The starting design is a 64-residue minibinder set against a bacterial protein with a rubrerythrin diiron-binding domain. Every structure and binding effect described here comes from computer prediction, so each is an informed guess and none is a measurement.

The target sequence is: MESEALAKTLNTLKAISDLELSIAELYRYFSEFRASEKDFWMALQEDEQRHARLAQKMAQMLMERNFFCVPNGSFNESSVTNLKNFLERHYRKLQKLEIPTDFKALLSIAWNVEYSLSEMNYLNLFSIAEGEFETLLLTLTSETAAHRSKIGSKISVMRNTLPRSQHRPTPKGNPGTPRKAHFKAHPLKPA

The starting binder sequence is: MSILEKVFGNPEKKKIFDKYLKEFDLDYSEDDSDEYLKFVARLALIYYIINNPDDDSFTLEDLE

Here is the predicted structure of the unmutated complex.
Amino acid sequence: MESEALAKTLNTLKAISDLELSIAELYRYFSEFRASEKDFWMALQEDEQRHARLAQKMAQMLMERNFFCVPNGSFNESSVTNLKNFLERHYRKLQKLEIPTDFKALLSIAWNVEYSLSEMNYLNLFSIAEGEFETLLLTLTSETAAHRSKIGSKISVMRNTLPRSQHRPTPKGNPGTPRKAHFKAHPLKPA
Amino acid sequence: MSILEKVFGNPEKKKIFDKYLKEFDLDYSEDDSDEYLKFVARLALIYYIINNPDDDSFTLEDLE
Repeated sequence: MESEALAKTLNTLKAISDLELSIAELYRYFSEFRASEKDFWMALQEDEQRHARLAQKMAQMLMERNFFCVPNGSFNESSVTNLKNFLERHYRKLQKLEIPTDFKALLSIAWNVEYSLSEMNYLNLFSIAEGEFETLLLTLTSETAAHRSKIGSKISVMRNTLPRSQHRPTPKGNPGTPRKAHFKAHPLKPA
Repeated sequence: MSILEKVFGNPEKKKIFDKYLKEFDLDYSEDDSDEYLKFVARLALIYYIINNPDDDSFTLEDLE
């Protein structure tokens, strides 16, 4: 790999690691709003910290020149920095409580972030990647898709769940008409 | 604003976008990149979809 191409690729992998750490911090902060959601957000946070370490490991492997890869010159590295800036804007507003903090709002932010990662598509970093390096790329990509699916499942549950009576299990069978909650999704105001 | 209309192409979607973006207090202008405008538009539509379970005119699949 040529010296300029190596430097550019290392910078891109560092930017990806920084982005994954920013997402990890966002999910850590999400975990602080409600105890009932803490385990959900902390599991995602732990994965994003690991993804940052995978990007760092890939950068170390490139520096050691222990494998074959060909960078994809058409990968848009600005997308990495742009997404990091977008989510940091949300993070600053969350710290000031200037945007909604209910579970639906946090799921919306999270799904949007994970979709943006999928659209970026880490497999496009290299036109050729082999061995352990390819495995790490596949891990990053597949776990991003899994995060989006996990968040999407929560969104589906939130969309299809009526407010439940306290202390009342529902009978099994067809639950009748699914309903938007008769109590409006109203508790959060813009700052 | 014209770029937002091009992205959605539907005045009803634009109303959803403007309403929910206001709740997130996100600034945008026609001078922002298409990437940013898509990011904020997607956020507003996701939040609408979650909060309006009886409206099947928009889905997560519609977000691309």

The binder lays its third helix across a mostly helical target surface. Along that helix, Phe39 rests against target Leu83, Phe86, His90 and Asn112, Leu43 against His90, Ser108 and Ile109, and Tyr47 against Lys104, Ala105 and Ser108. Arg42 forms a salt bridge with target Glu119. From the second helix, Phe24 reaches a nonpolar patch made of target Ile99, Pro100, Ala105 and Ile109, while the binder's tail runs past Trp111, Tyr115 and Ile155.

Each variant is built on the best design so far, the incumbent, and compared with it. Residues numbered up to 64 below are the binder's, and higher numbers are the target's.

The first variant changes Phe24 to Ser and Pro53 to Ile. The model says this greatly weakens the interface. Serine is small and polar, and it gives up the whole patch that the phenylalanine ring covered, touching target Phe183 instead as the binder shifts. Ile53 keeps proline's contact with target Arg159 and adds Leu162. The uncovered patch is the likelier cause, although paired mutations cannot be judged separately.

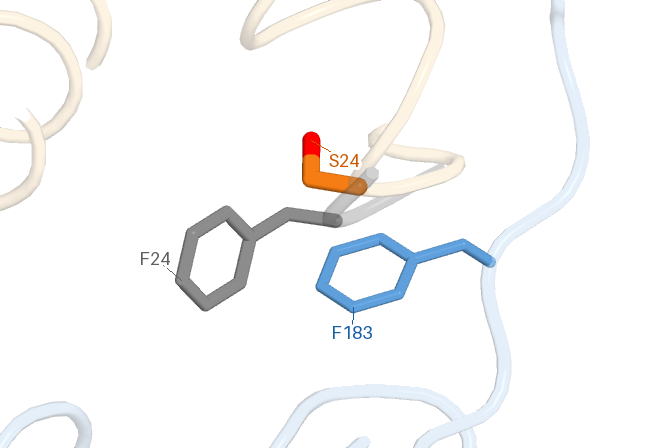
Phe24 to Ser near target Phe183, with the old binder laid onto the new pose; close-ups show the old side chain in gray, the new one in orange and target residues in blue. Only one of the repeated predictions is pictured each time, with dashes for its possible hydrogen bonds; the discussion ignores those that don't recur across predictions.

Next come Phe24 to Tyr and Tyr36 to Leu. In silico, affinity falls far below the incumbent's. Tyr24 retains target Ile99 and Pro100 but loses Ala105 and Ile109, perhaps because its hydroxyl is awkward in a nonpolar recess. Leu36 still touches target Phe86, but it loses Arg89 and has no hydroxyl to hydrogen-bond with it.

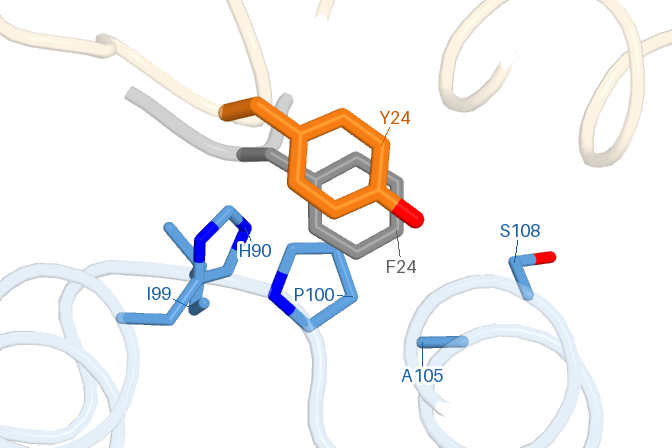
Phe24 to Tyr among target His90, Ile99, Pro100, Ala105 and Ser108, with the old binder laid onto the new pose.

Once Glu35 to Val and Leu43 to Thr are introduced, the design is predicted to become a weaker binder. Glu35 hydrogen-bonded to target Ser79 and Asn82, whereas the short, nonpolar valine makes no lasting contact. Thr43 gains a hydrogen bond to target Asn112 but surrenders leucine's packing against His90, Ser108 and Ile109. Each position appears to receive the wrong chemistry for its surroundings.

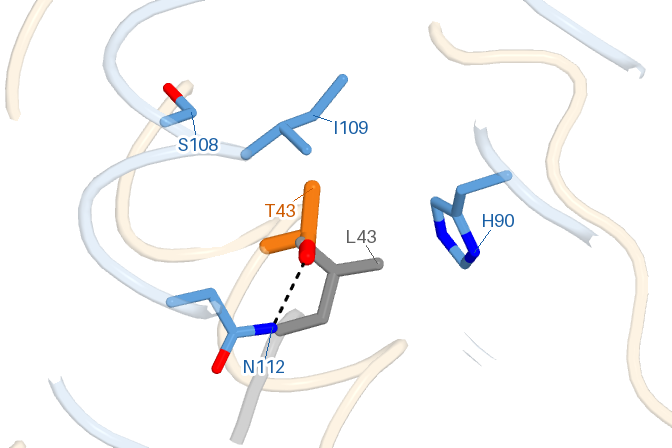
Leu43 to Thr, with target His90, Ser108, Ile109 and Asn112.

Now take Phe24 to Val with Pro53 to Glu. My guess, from the prediction, is that the pair weakens binding. Valine is hydrophobic, yet it reaches only Ile99 of the original target patch, which suggests that size matters here as well. Glu53 lies against target Arg159 as proline did, without forming the salt bridge their charges might invite.

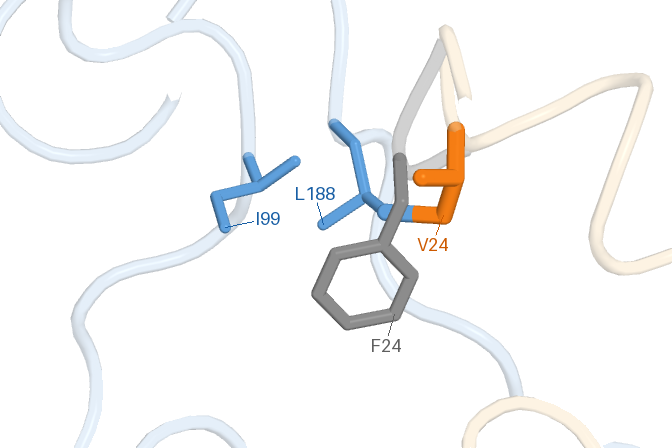
Phe24 to Val near target Ile99 and Leu188, with the old binder laid onto the new pose.

The substitutions Leu43 to Ile and Glu64 to Lys reduce predicted affinity. Isoleucine has leucine's volume but branches closer to the backbone. It keeps target Ile109 and picks up Asn112 while losing His90 and Ser108, so shape may be the difficulty. Lys64 touches target Tyr115 just as the glutamate did, despite the reversed charge.

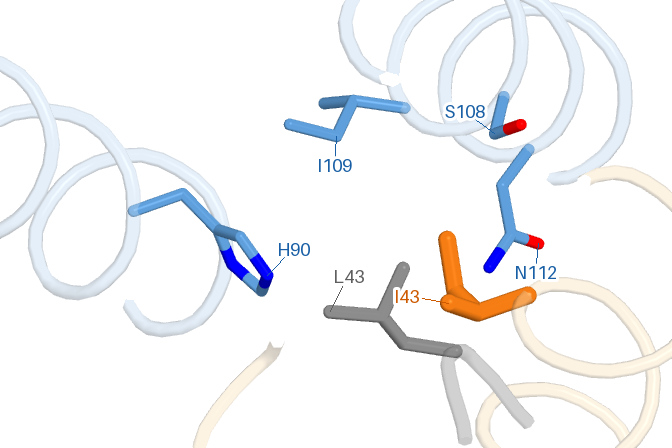
Leu43 to Ile, with target His90, Ser108, Ile109 and Asn112.

The model says that Glu23 to Leu with Asp27 to Ser strengthens the interface. Position 23 only grazes target Glu98, Ile99 and Pro100, before and after, and Ser27 gives up a faint contact with target Arg89. These contacts explain little, though removing a negative charge near Glu98 could help. Elsewhere, Tyr47 gains packing against target Asp102 and trades its packing on Ser108 for a backbone hydrogen bond. Both mutations are carried forward in the new incumbent.

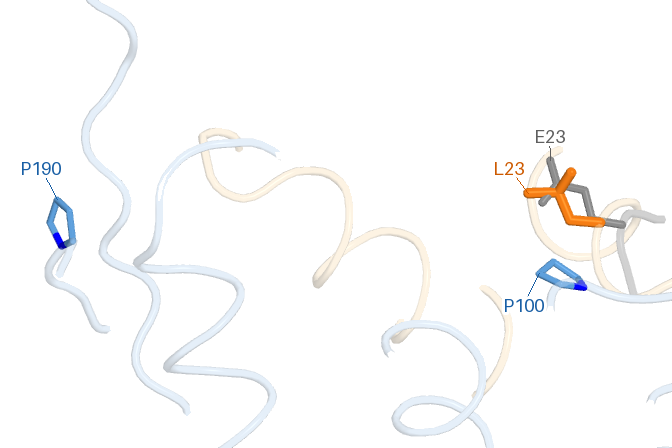
Glu23 to Leu, with target Pro100 and Pro190.

For Leu43 to His with Tyr47 to Arg, computed affinity declines sharply. The prediction cannot place this binder reliably, so there are no new contacts to interpret. Plausibly, a polar ring beside target Ile109 and a positive charge beside target Lys104 disrupt neighboring turns of the binding helix together.

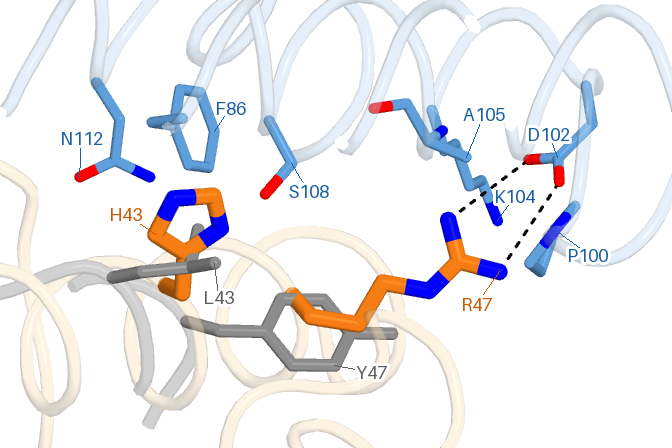
Leu43 to His and Tyr47 to Arg, with target Phe86, Pro100, Asp102, Lys104, Ala105, Ser108 and Asn112.

With Phe24 to Gln and Leu26 to Ile in place, the design is expected to bind much more weakly. Gln24 merely brushes the target where the ring sat firmly, and Ile26, like the leucine before it, is only loosely near target His90. The binder shifts, and Leu43 comes away from His90 and Ile109. A flexible amide is apparently a poor stand-in for a flat hydrophobic surface.

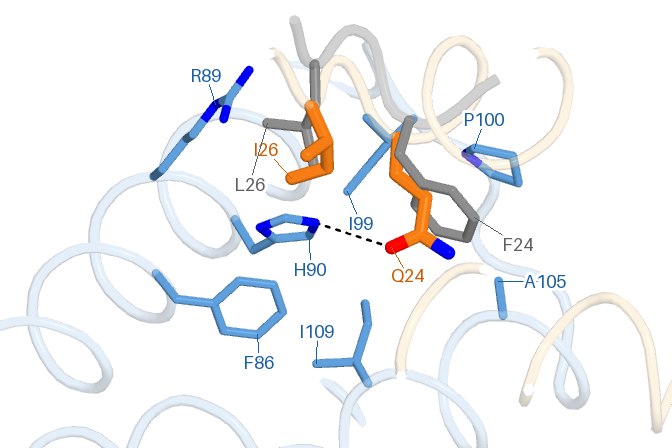
Phe24 to Gln and Leu26 to Ile, with target Phe86, Arg89, His90, Ile99, Pro100, Ala105 and Ile109.

Consider Leu43 to Tyr with Tyr47 to Phe. My reading of the prediction is that binding weakens greatly. Tyr43 reaches target Phe86 and Asn112 and hydrogen-bonds to His90, but the binder moves, and Phe24, Tyr36 and Phe39 each lose some packing. Phe47 keeps only target Lys104 and Ala105 and lacks the hydroxyl that could bond to Asp102. Richer contacts at one position need not make a better interface.

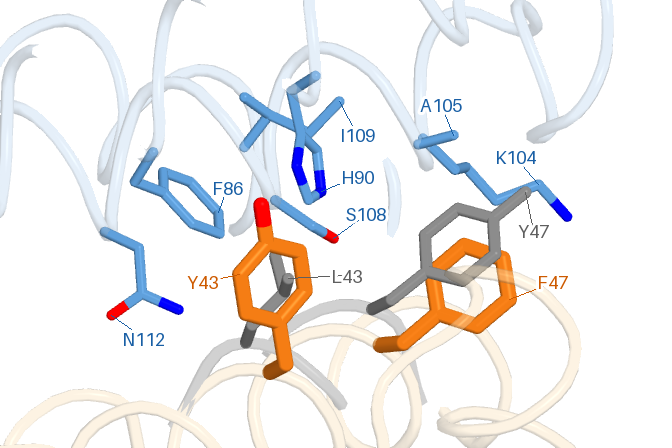
Leu43 to Tyr and Tyr47 to Phe among target Phe86, His90, Lys104, Ala105, Ser108, Ile109 and Asn112, with the old binder laid onto the new pose.

Changing Phe39 to Gly and Tyr47 to Trp reduces modelled affinity by a wide margin. Glycine preserves the backbone hydrogen bond to target Asn112 but leaves nothing to cover Leu83, Phe86 and His90, and it tends to destabilize helices. Trp47, for all its bulk, holds only target Lys104 and Ala105 and loses the bond to Asp102.

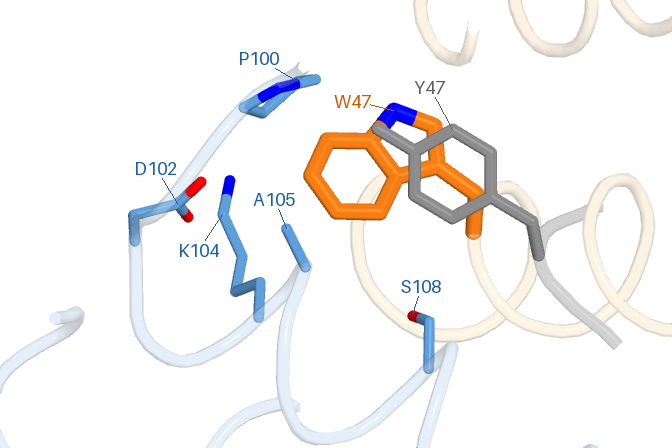
Tyr47 to Trp, with target Pro100, Asp102, Lys104, Ala105 and Ser108.

Leu43 to Tyr returns, this time with Asp56 to Pro, and the model says the interface weakens. Position 56 has no stable target contact in either form. Tyr43 makes the same contacts as before, and again the binder shifts and Tyr36 leaves target Phe86, as though the larger ring crowds the site. The penalty is smaller than when Tyr47 to Phe was the partner, hinting that the latter carried its own cost.

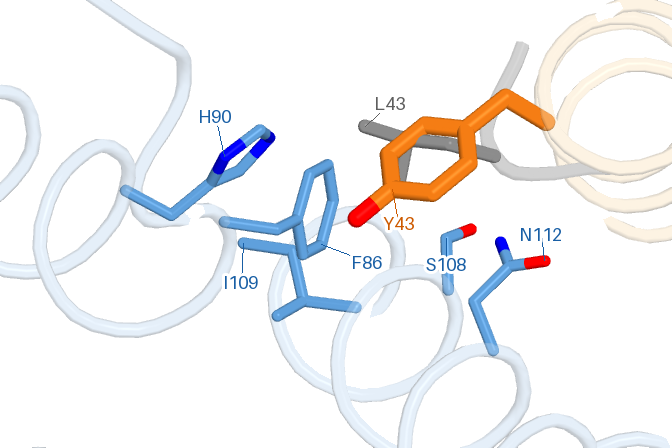
Leu43 to Tyr, with target Phe86, His90, Ser108, Ile109 and Asn112.

In silico, the variant with Ile50 to Leu and Leu60 to Lys is on par with the incumbent in affinity. Leu50 preserves the packing against target Lys104 and Ile155 and adds a backbone hydrogen bond to Lys104. Lys60 exchanges target Ile155 for Trp111 and Gly152, presumably using the hydrocarbon part of its side chain. The pair is tolerated but not adopted.

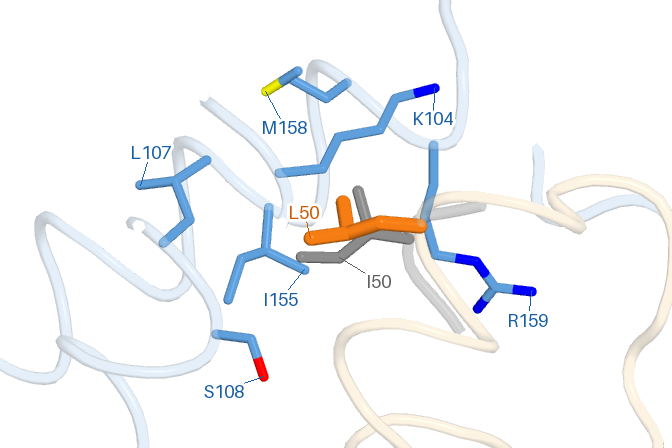
Ile50 to Leu, with target Lys104, Leu107, Ser108, Ile155, Met158 and Arg159.

Once Asp25 to Tyr and Leu60 to Val are introduced, predicted binding is neither tighter nor weaker. Tyr25 loses the salt bridge and backbone hydrogen bond to target Lys93, but it also removes a negative charge near Glu98, so the effects may cancel. Val60 keeps target Ile155 and touches Trp111. Arg42 loses its salt bridge to target Glu119 while Asp32 gains one to Arg89. The incumbent stays.

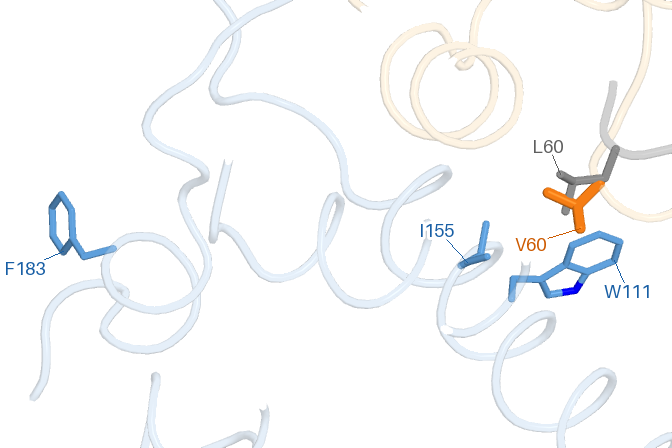
Leu60 to Val, with target Trp111, Ile155 and Phe183.

For Ile49 to Leu with Asp55 to Phe, my guess from the model is a large loss of binding. Both positions keep their backbone hydrogen bonds to target Arg159, and Leu49 still packs against it. Ile46 loses touch with target Asn112, but that hardly accounts for so large a drop. Removing an acid near the arginine may contribute.

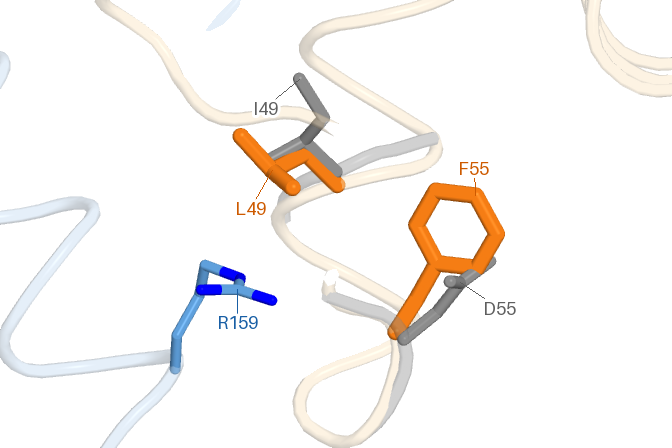
Ile49 to Leu and Asp55 to Phe, with target Arg159.

The substitutions Pro11 to Lys and Asp31 to Glu enhance predicted affinity. Both lie in binder loops, and neither has a lasting target contact before or after. The binder settles differently, with Tyr47 regaining its packing on target Ser108 and leaving Pro100, and Leu43 leaving His90. The contacts do not explain the gain, which may arise indirectly through loop conformation. This variant becomes the incumbent, with both mutations retained.

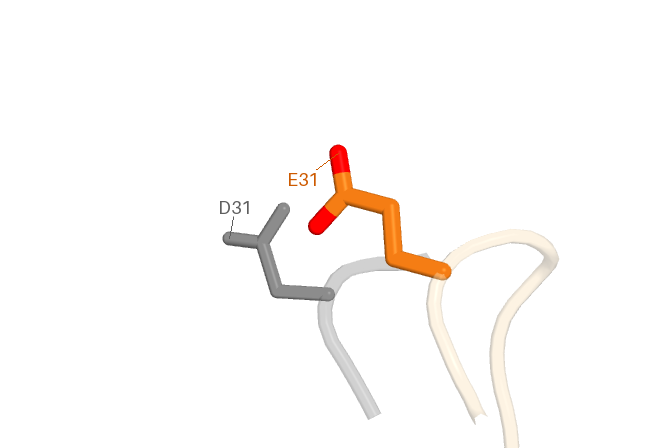
Asp31 to Glu, with no target residue close enough to be drawn.

The model says that Leu23 to Val with Phe39 to Met weakens the interface. Val23 touches target Pro100 as the leucine did. Met39 keeps target Phe86 and reaches Leu83, but loses the packing against His90 and Asn112. A slender, flexible chain probably spans this site less well than a ring.

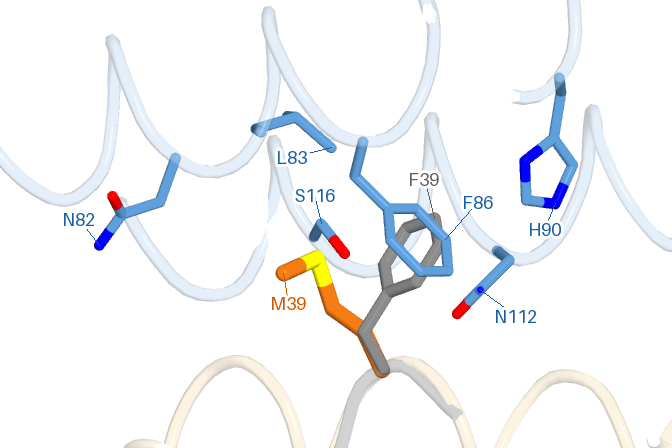
Phe39 to Met, with target Asn82, Leu83, Phe86, His90, Asn112 and Ser116.

With Ile49 to Leu and Asn51 to Gln, affinity in silico declines steeply. Leu49 again keeps its contacts with target Arg159, while the longer Gln51 rests against target Lys104 without asparagine's hydrogen bond. The binder shifts, and Ile46 once more loses Asn112. Two large losses sharing Ile49 to Leu cast suspicion on it, although it is never tested alone.

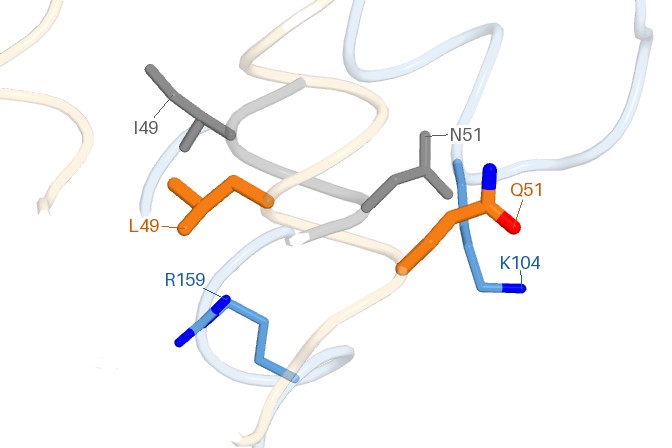
Ile49 to Leu and Asn51 to Gln, with target Lys104 and Arg159.

The best design overall carries Pro11 to Lys, Glu23 to Leu, Asp27 to Ser and Asp31 to Glu. It is predicted to bind far better than the start, and its interface is modelled with confidence.

Its sequence is: MSILEKVFGNKEKKKIFDKYLKLFDLSYSEEDSDEYLKFVARLALIYYIINNPDDDSFTLEDLE

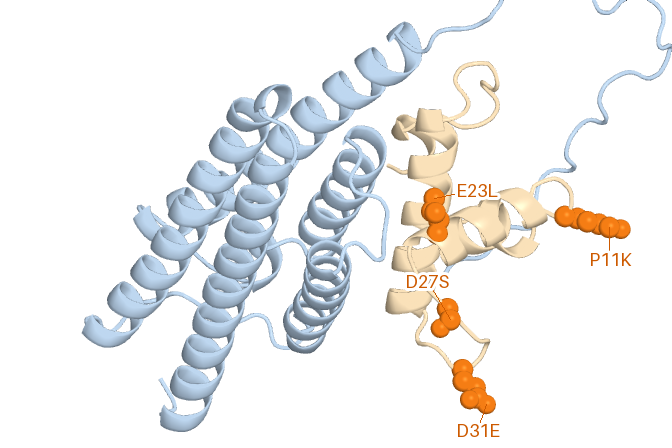
The final complex, with the target in pale blue, the binder in pale orange and the side chains that differ from the start as orange spheres.

For this target, the predictions favor a preserved, closely fitted hydrophobic core, with the gains coming from its margins and from loops away from the interface. They favor phenylalanine at binder position 24 for the patch around target Ile99 and Ile109, phenylalanine at 39 for Phe86 and His90, leucine at 43 for Ser108 and Ile109, and tyrosine at 47 for Lys104 and Ala105. Around this core, the best design keeps Tyr36 on target Phe86, Ile46 on Trp111 and Ile49 on Arg159, with polar links from Glu35 to Ser79 and Asn82, Arg42 to Glu119, and Asn51 to Lys104. Positions 25, 50 and 60 look more forgiving. Bearing in mind that every mutation came with a partner, the predictions argue against small or polar replacements in the core, extra bulk at 43 or 47, and the assumption that leucine and isoleucine are interchangeable at 43 or 49.